The target was a DUF559 domain-containing protein from unclassified Collinsella.

Target sequence: MRYGNRFIAVSQLVPLGAASPFEVEAYLLLALPRSLGGEGFCGIELNVEVMLSTSARAIVGKSRVYIDLLLFSPDGRRQVAIECQGKASHGRAGDGLRDADRMTALQAMGYDVILLTHRQISDEDRFRAIVKAVCRMLDAEYRDKSSDEQRAETLLRSELFVDWTKLGVIDGKMPVRHKTARSWTAAVLSE

Starting nanobody (VHH) binder, numbered sequentially along the chain: QVQLQESGGGLVQAGDSLRLSCTTSGSISSINRIGWFRQAPGEEREFGASITRNGRPFYADSVKGRFTISRDNAKNTVYLQMNSLKAEDTAVYYCAAIINGPSFGEEAIDYWGQGTQVTVSS

Predicted starting complex, target first:
């Protein structure tokens, strides 16, 4: 699946550590301000190394795992681990574990874990239900989006989930990555 | 077993600053979360601040903006810089650590220090 020029520019706002297009999509939908179509979760950490307890090590035979996205309550007393389903092994942070083993290890250590699927992220209503669940796990209140915030989300999603094979078939060429990402980044950060 | 030793407590006046230290007996880089709880006389112990292995700080609302937690891995030490102190900050301050796991609640703490008294006179 290919990404458009606006998505490529916005994806450069993602902190180092995102390993796949799915992780970038999830990060942007969760972290971007509501005015830009996201949910406004601040301080999401990517590819977080977690040292396993003795019991978790016994379950999976590894000393550590890596959380795809880690969300914190404002006081840090609550955390939610979001695992992006079906990701490929990552060279820098690869722990060599299957999704199920990683989830089991994290749950054994007391993490609240959500396995995020493509179906859940691509559907606004399903994703909203996931966001509400995250808020409950973080002991945070979910605020309904305004009409402007809903329109911003719809626009963001139109950039994230476009069928690039149709665009490439029409002109026979794929979109070229754009050098305007820095100026777009400045406009986003000034808000 | 990890040992935690606090220092830097004392008597100060409202508006003053004070810096607490917590030194660990082992490598601080092996500790998932370390931070501070405090207990005023007759009250339950409450969360003050914590810092993760990656240096991410967290604060109780009552101290946010006035307290800063930091860590020095080379010295195996965590610091709590307390500015603009108020009488309500008077408490015994306990260093607390979790080796593994996500929660920094009192019941989840693996190791406690002995405590250091901070008294803020008005």
């Amino acid at each position: 699946m290919r990404y458009g020029n606006r998505f490529i520019a916005v994806s450069q706002l993602v902190p180092l550590g995102a390993a796949s297009p799915f992780e970038v999509e999830a990060y942007l939908l969760l972290a971007l301000p509501r005015s830009l179509g996201g949910e406004g979760f601040c301080g999401i950490e990517l590819n977080v190394e977690v040292m396993l307890s003795t019991s978790a090590r016994a379950i999976v035979g590894k000393s550590r795992v890596y959380i795809d996205l880690l969300l914190f309550s404002p006081d840090g007393r609550r955390q939610v681990a979001i695992e992006c389903q079906g990701k490929a092994s990552h060279g820098r942070a690869g722990d060599g574990l299957r999704d199920a083993d990683r989830m089991t290890a994290l749950q054994a250590m007391g993490y609240d874990v959500i396995l995020l699927t493509h179906r859940q992220i691509s559907d606004e209503d399903r994703f909203r239900a996931i966001v509400k669940a995250v808020c409950r796990m973080l002991d945070a209140e979910y605020r309904d989006k305004s009409s402007d915030e809903q329109r911003a989300e719809t626009l963001l999603r139109s950039e994230l989930f476009v069928d690039w094979t149709k665009l490439g078939v029409i002109d026979g060429k794929m979109p070229v990555r754009h050098k305007t990402a820095r100026s777009w980044t400045a406009a986003v950060l000034s808000e | 077993q990890v040992q935690l030793q606090e220092s830097g407590g004392g008597l100060v006046q409202a508006g003053d600053s004070l810096r607490l230290s917590c030194t660990t007996s082992g490598s601080i880089s092996s500790i998932n979360r370390i931070g501070w709880f405090r207990q005023a006389p007759g009250e339950e112990r409450e969360f003050g601040a914590s810092i993760t292995r990656n240096g991410r700080p967290f604060y109780a609302d009552s101290v946010k903006g006035r307290f800063t937690i930091s860590r020095d891995n080379a010295k195996n030490t965590v610091y709590l810089q307390m500015n603009s102190l108020k009488a309500e900050d008077t408490a015994v301050y306990y260093c607390a650590a979790i080796i593994n796991g996500p929660s920094f609640g009192e019941e989840a703490i693996d190791y406690w220090g002995q405590g250091t008294q901070v008294t803020v006179s008005s």

All structures and effects on binding described here were predicted by computation, and none was measured.

## Mutant 1: P102E

With P102E present, the binder's hold on the target was predicted to loosen. Pro102, in CDR3, had rested against target Gln79, Gly110 and Tyr111, with a backbone hydrogen bond to Gln79, whereas glutamate kept only the Gly110 contact. Binder Gly101 gained backbone bonds to target Gln79 and Met109, and binder Asn100 lost its bond to target Met51. A carboxylate, which is costly to strip of water, may have been ill suited to this uncharged patch. The starting design remained the parent sequence.

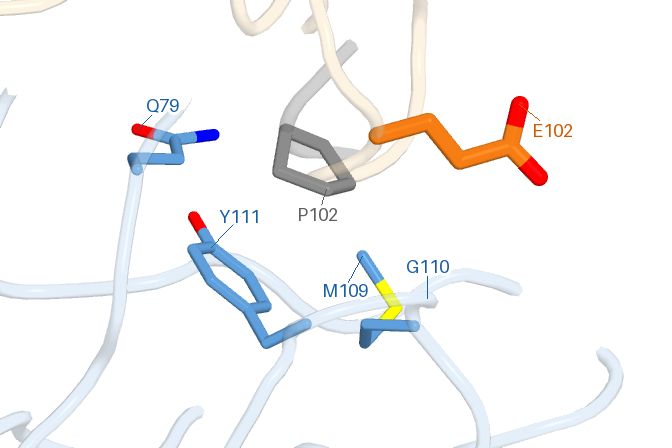
P102E, with the old side chain in gray, the new one in orange, and target Gln79, Met109, Gly110 and Tyr111 in blue. Here and below, any dashes link polar atoms that lie close in one sampled model; only those that persist from model to model count as bonds in the text.

## Mutant 2: Y59Q

For the binder carrying Y59Q, the computed association with the target was on par with that of the parent sequence. Neither tyrosine nor glutamine at this CDR2 position made lasting contact with the target, which probably explained the indifference. Tyr59 was retained.

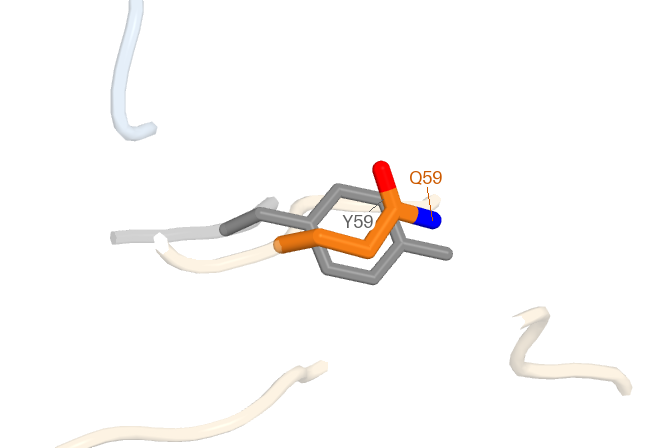
Y59Q, with no target residue near enough to be drawn.

## Mutant 3: G105L

Placed in the parent sequence, G105L appeared highly favorable to predicted binding. Gly105 in CDR3 had made no stable contact, but leucine lay against target Arg77 and Arg78. Target Arg77 also gained hydrogen bonds from the backbone of binder Phe104 and packing from binder Phe47 in the framework. Arginine has a nonpolar stem beneath its charged tip, and leucine plausibly covered these stems while steadying the adjacent loop. The change was carried forward.

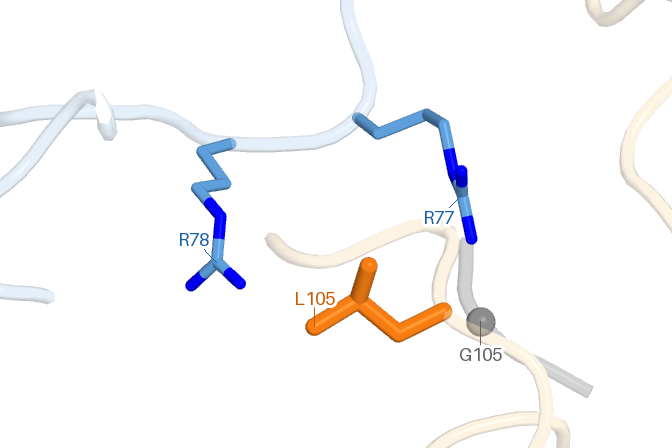
G105L beside target Arg77 and Arg78.

## Mutant 4: L105R

The L105R mutant was modelled as probably a looser binder than the parent sequence. Packing against target Arg77 and Arg78 gave way to a positive charge near Arg78, and binder Phe104 lost its backbone-to-backbone bond with Arg77. Repulsion and the loss of nonpolar contact were both likely contributors, and Leu105 stayed.

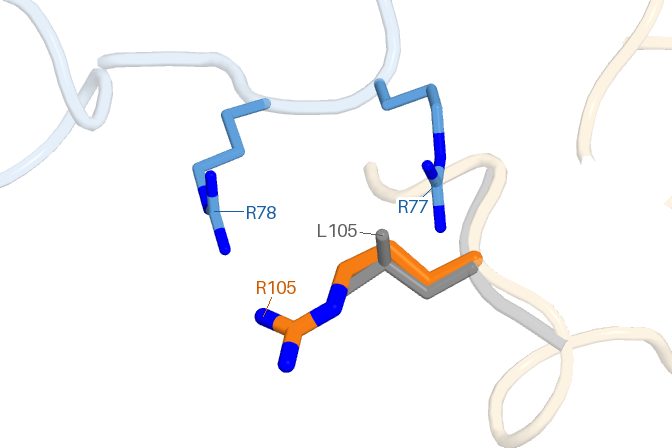
L105R beside target Arg77 and Arg78.

## Mutant 5: R53W+R56N

The R53W+R56N mutant was expected to bind more weakly than the parent sequence. In CDR2, Arg53 had formed a salt bridge with target Glu49, while tryptophan found no consistent partner. Asn56 preserved the hydrogen bond to the backbone of target Gly43, but gave up arginine's salt bridge with Glu45 and its packing against Gly43 and Phe72. New contacts from binder Thr52 to target Glu45 and Phe72 apparently did not compensate. The cost could not be assigned to either change alone, and neither was kept.

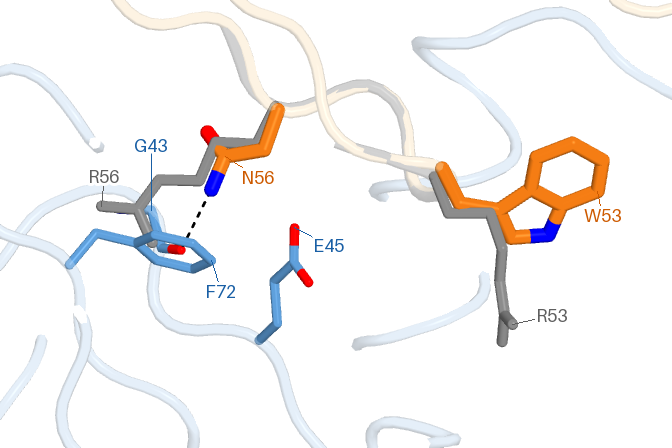
R53W+R56N, with the old binder overlaid on the new pose, near target Gly43, Glu45 and Phe72.

## Mutant 6: N100T

When N100T was evaluated, the resulting binder was predicted to be about as tight as the parent sequence. Threonine still touched target Ser53 but lacked asparagine's hydrogen bond to the backbone of target Met51, suggesting that this bond contributed little by itself. The change was not adopted.

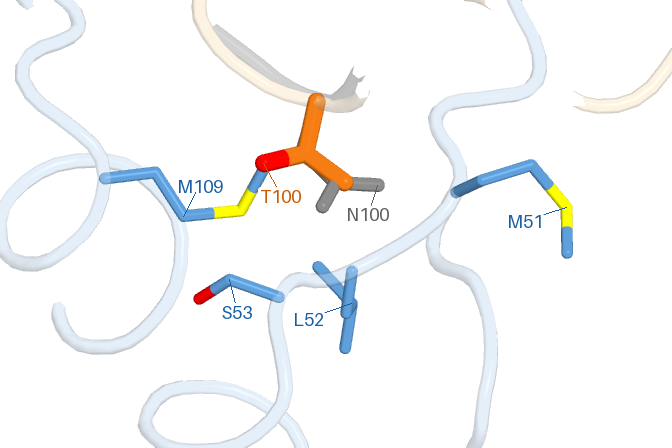
N100T among target Met51, Leu52, Ser53 and Met109.

## Mutant 7: R56L+N100R

With R56L+N100R in place, the modelled hold on the target tightened. Leu56 gave up the salt bridge to target Glu45 and the contacts with Gly43, and packed against Glu45 and Phe72. Binder Thr52 gained a hydrogen bond to Glu45 and packing against the same pair. Arg100 reproduced asparagine's contacts with target Met51 and Ser53, although it brought a like charge close to target Arg57.

A snugger nonpolar fit around Phe72 was a reasonable explanation, but neither change was tested alone. The Thr52 contacts had also appeared with R53W+R56N, so they did not guarantee a gain. Both changes joined G105L in the parent sequence.

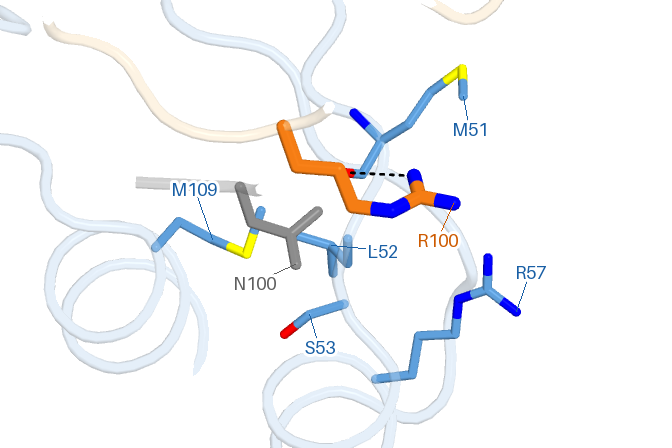
N100R among target Met51, Leu52, Ser53, Arg57 and Met109.

## Mutant 8: L56I

For the binder carrying L56I, predicted association was strongly disfavored relative to the parent sequence. Isoleucine kept contact with target Glu45 but touched Gly43 in place of Phe72. It is the same size as leucine but branches nearer the backbone, so shape probably kept it from the aromatic ring. The loss occurred even though binder Arg100 no longer sat close to target Arg57. Leu56 was retained.

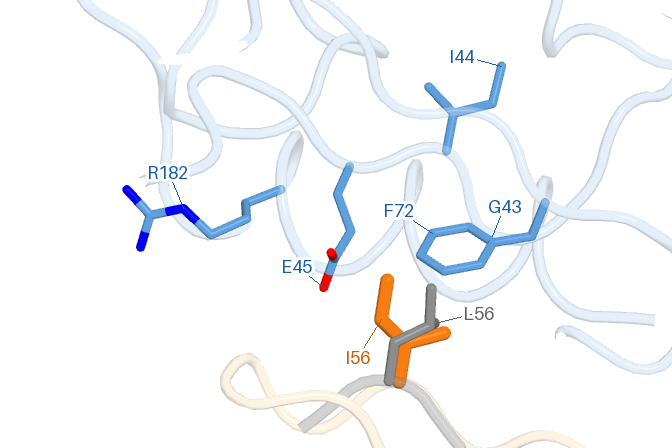
L56I near target Gly43, Ile44, Glu45 and Phe72.

## Mutant 9: R53K

In the parent sequence, R53K seemed inconsequential for computed binding. Lysine maintained the salt bridge with target Glu49 and added a hydrogen bond to its backbone, while arginine's packing against target Met51 disappeared. Either positive side chain apparently sufficed, and Arg53 stayed.

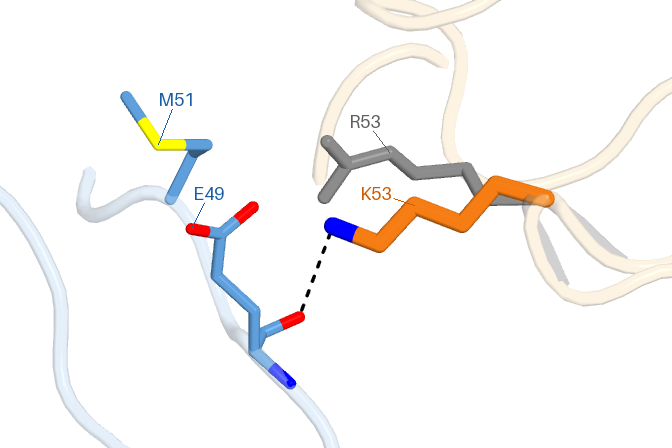
R53K beside target Glu49 and Met51.

## Mutant 10: N32Q+S103N

In the predictions, N32Q+S103N was probably indistinguishable from the parent sequence. Asn32 in CDR1 had only grazed target Tyr111, and the longer glutamine reached the backbone of target Glu49 with a hydrogen bond. In CDR3, Ser103 had brushed target Arg77 and Gln79, and asparagine bonded to the Gln79 backbone. Such bonds may merely have replaced bonds to water. Neither change was carried forward.

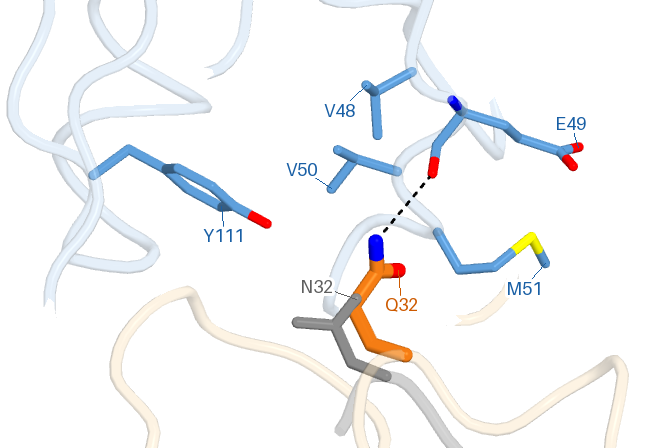
N32Q near target Val48, Glu49, Val50, Met51 and Tyr111.

## Mutant 11: N32Q+N54R

The N32Q+N54R mutant was expected to bind on par with the parent sequence. Gln32 again exchanged a glancing contact with target Tyr111 for a bond to the Glu49 backbone. In CDR2, Arg54 still lay against target Glu45, but replaced asparagine's hydrogen bond to it with bonds to the backbone of target Leu46 and Asn47. The exchanges seemed to balance, and the parent sequence stood.

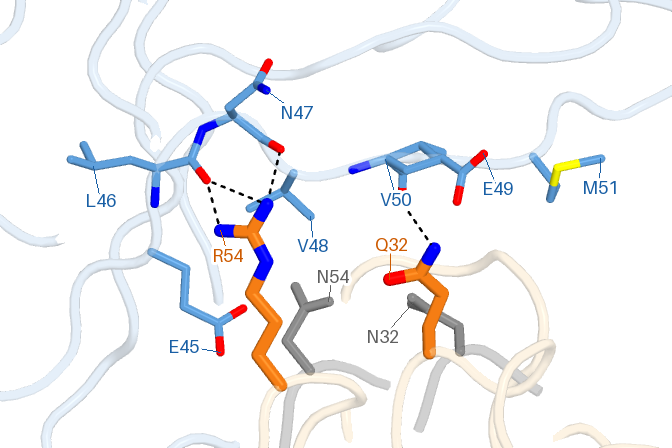
N32Q+N54R along the target stretch from Glu45 to Met51.

## Mutant 12: L56V+R100P

Evaluation of L56V+R100P gave a binder predicted to be far looser than the parent sequence. Val56 touched target Glu45 but no longer Phe72. Pro100 kept the contact with target Ser53, losing both the bond to Met51 and the like-charge approach to Arg57. Because valine branches as isoleucine does, position 56 was a plausible cause, although proline could also have strained CDR3. Both changes were discarded.

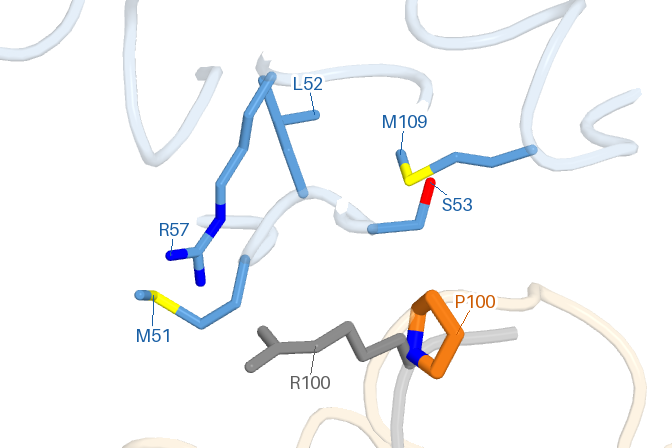
R100P among target Met51, Leu52, Ser53, Arg57 and Met109.

## Mutant 13: N54R

With N54R alone, the computed hold on the target stayed about the same. Arginine packed against target Glu45 and Val48 and bonded to the backbone of Leu46 and Asn47, at the expense of asparagine's hydrogen bond to Glu45. The cost of ordering a long, flexible side chain may have offset its wider reach. Asn54 was retained.

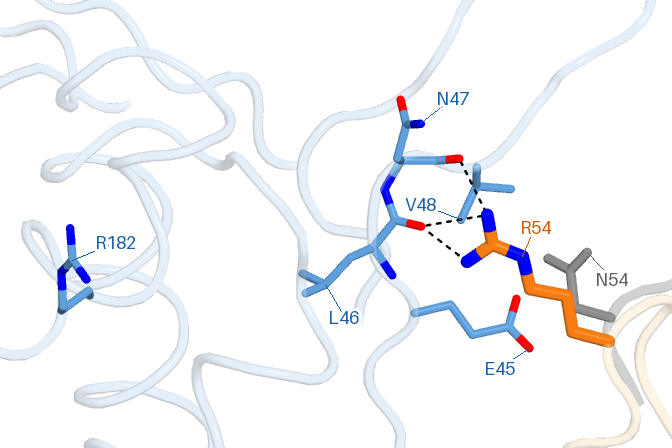
N54R near target Glu45, Leu46, Asn47 and Val48.

## Mutant 14: L56F

For the binder carrying L56F, modelled association was much less favorable than for the parent sequence. Phenylalanine lost leucine's packing against target Glu45 and Phe72 and touched only Gly43. The rigid ring was probably too bulky to sit where leucine had, a further sign that hydrophobicity alone was insufficient. Leu56 stayed.

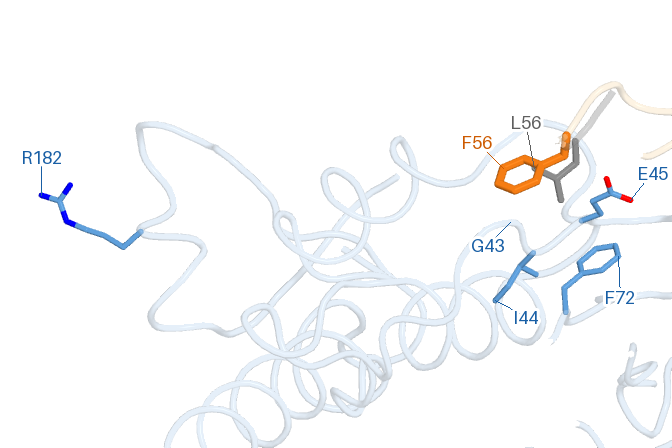
L56F near target Gly43, Ile44, Glu45 and Phe72.

## Mutant 15: N32Q+P102G

Introduced into the parent sequence, N32Q+P102G appeared to make little difference to predicted binding. Gln32 bonded to the backbone of target Glu49 as before. Gly102 only skimmed target Gln79 and Gly110, without proline's packing or backbone bond, but binder Gly101 gained backbone bonds to target Gln79 and Met109. Binder Arg33 also met target Phe72, and binder Arg100 was no longer near target Arg57.

These adjustments may have made up for the missing proline. Since the Gly101 bonds had also formed with P102E, the earlier penalty perhaps came from glutamate itself, although the sequence backgrounds differed. Neither change was kept.

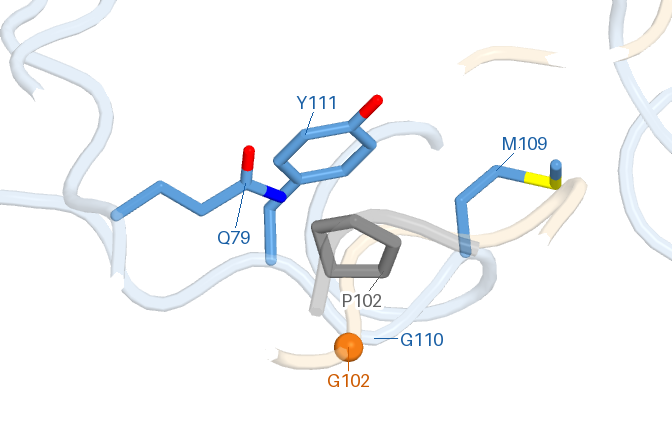
P102G among target Gln79, Met109, Gly110 and Tyr111.

## Mutant 16: R53K+N54R

The computed binding of R53K+N54R was probably no different from that of the parent sequence. Lys53 held the salt bridge with target Glu49 but lost the Met51 contact. Arg54 again traded the hydrogen bond to target Glu45 for backbone bonds to Leu46 and Asn47, while resting against Glu45 and Val48. Changes that had been neutral separately thus remained so together, and were not adopted.

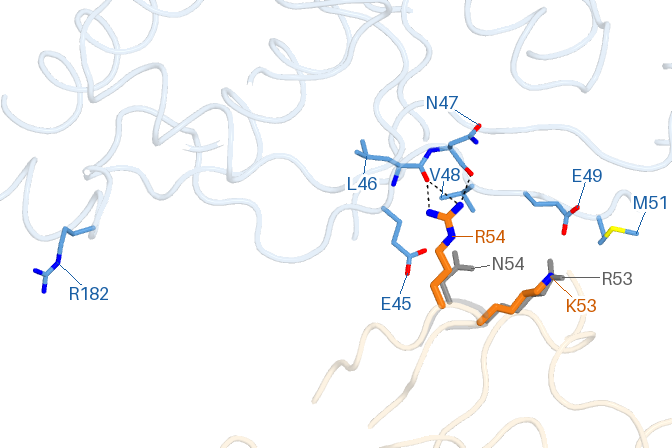
R53K+N54R near target Glu45, Leu46, Asn47, Val48, Glu49 and Met51.

## Mutant 17: N54R+I98L

The N54R+I98L mutant was expected to bind about as well as the parent sequence. Arg54 repeated its contacts along target Glu45 to Val48, and neither isoleucine nor leucine at CDR3 position 98 engaged the target persistently. The parent sequence was left unchanged.

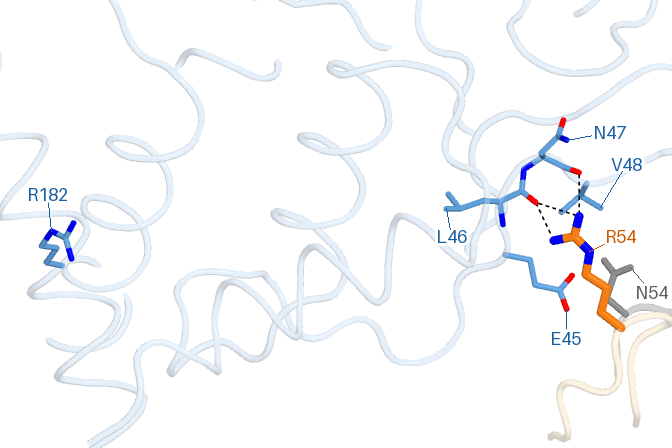
N54R beside target Glu45, Leu46, Asn47 and Val48.

## The final design and the target's preferences

The best design overall was mutant 7, which carried R56L+N100R+G105L relative to the start. It was predicted to bind far better than the starting nanobody, and its interface was modelled with confidence.

Final sequence: QVQLQESGGGLVQAGDSLRLSCTTSGSISSINRIGWFRQAPGEEREFGASITRNGLPFYADSVKGRFTISRDNAKNTVYLQMNSLKAEDTAVYYCAAIIRGPSFLEEAIDYWGQGTQVTVSS

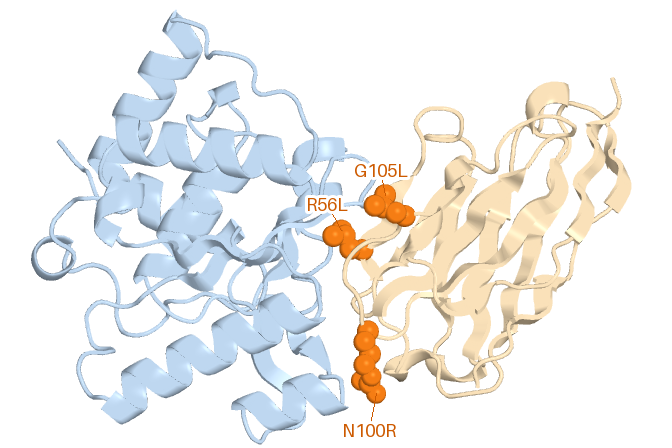
The whole final complex, with the target in pale blue, the binder in pale orange and the side chains that differ from the start as orange spheres.

The predictions chiefly favored well-fitted aliphatic side chains at binder positions 105 and 56. Leu105, which rested against target Arg77 in the final complex, gave the clearest gain attributable to a single change. Leu56 fitted against target Glu45 and Phe72 alongside binder Thr52, and every mutant in which position 56 lost Phe72 fared worse. At position 53, either arginine or lysine served as a partner for target Glu49.

The rest of the interface included binder Arg33, Phe47, Phe58 and Phe104 along the target loop from Asp75 to Arg77, none of which was varied. Other contacting positions allowed some latitude, with asparagine or arginine at 54, asparagine, threonine or (alongside R56L) arginine at 100, and proline or (alongside N32Q) glycine at 102. Additional hydrogen bonds from positions 32, 54 and 103 brought no evident benefit.

The predictions argued against a positive charge at binder position 105, glutamate at 102, and β-branched or aromatic side chains at 56. Tryptophan at 53, asparagine at 56 and proline at 100 were also suspect, although each was seen only in combination with another change.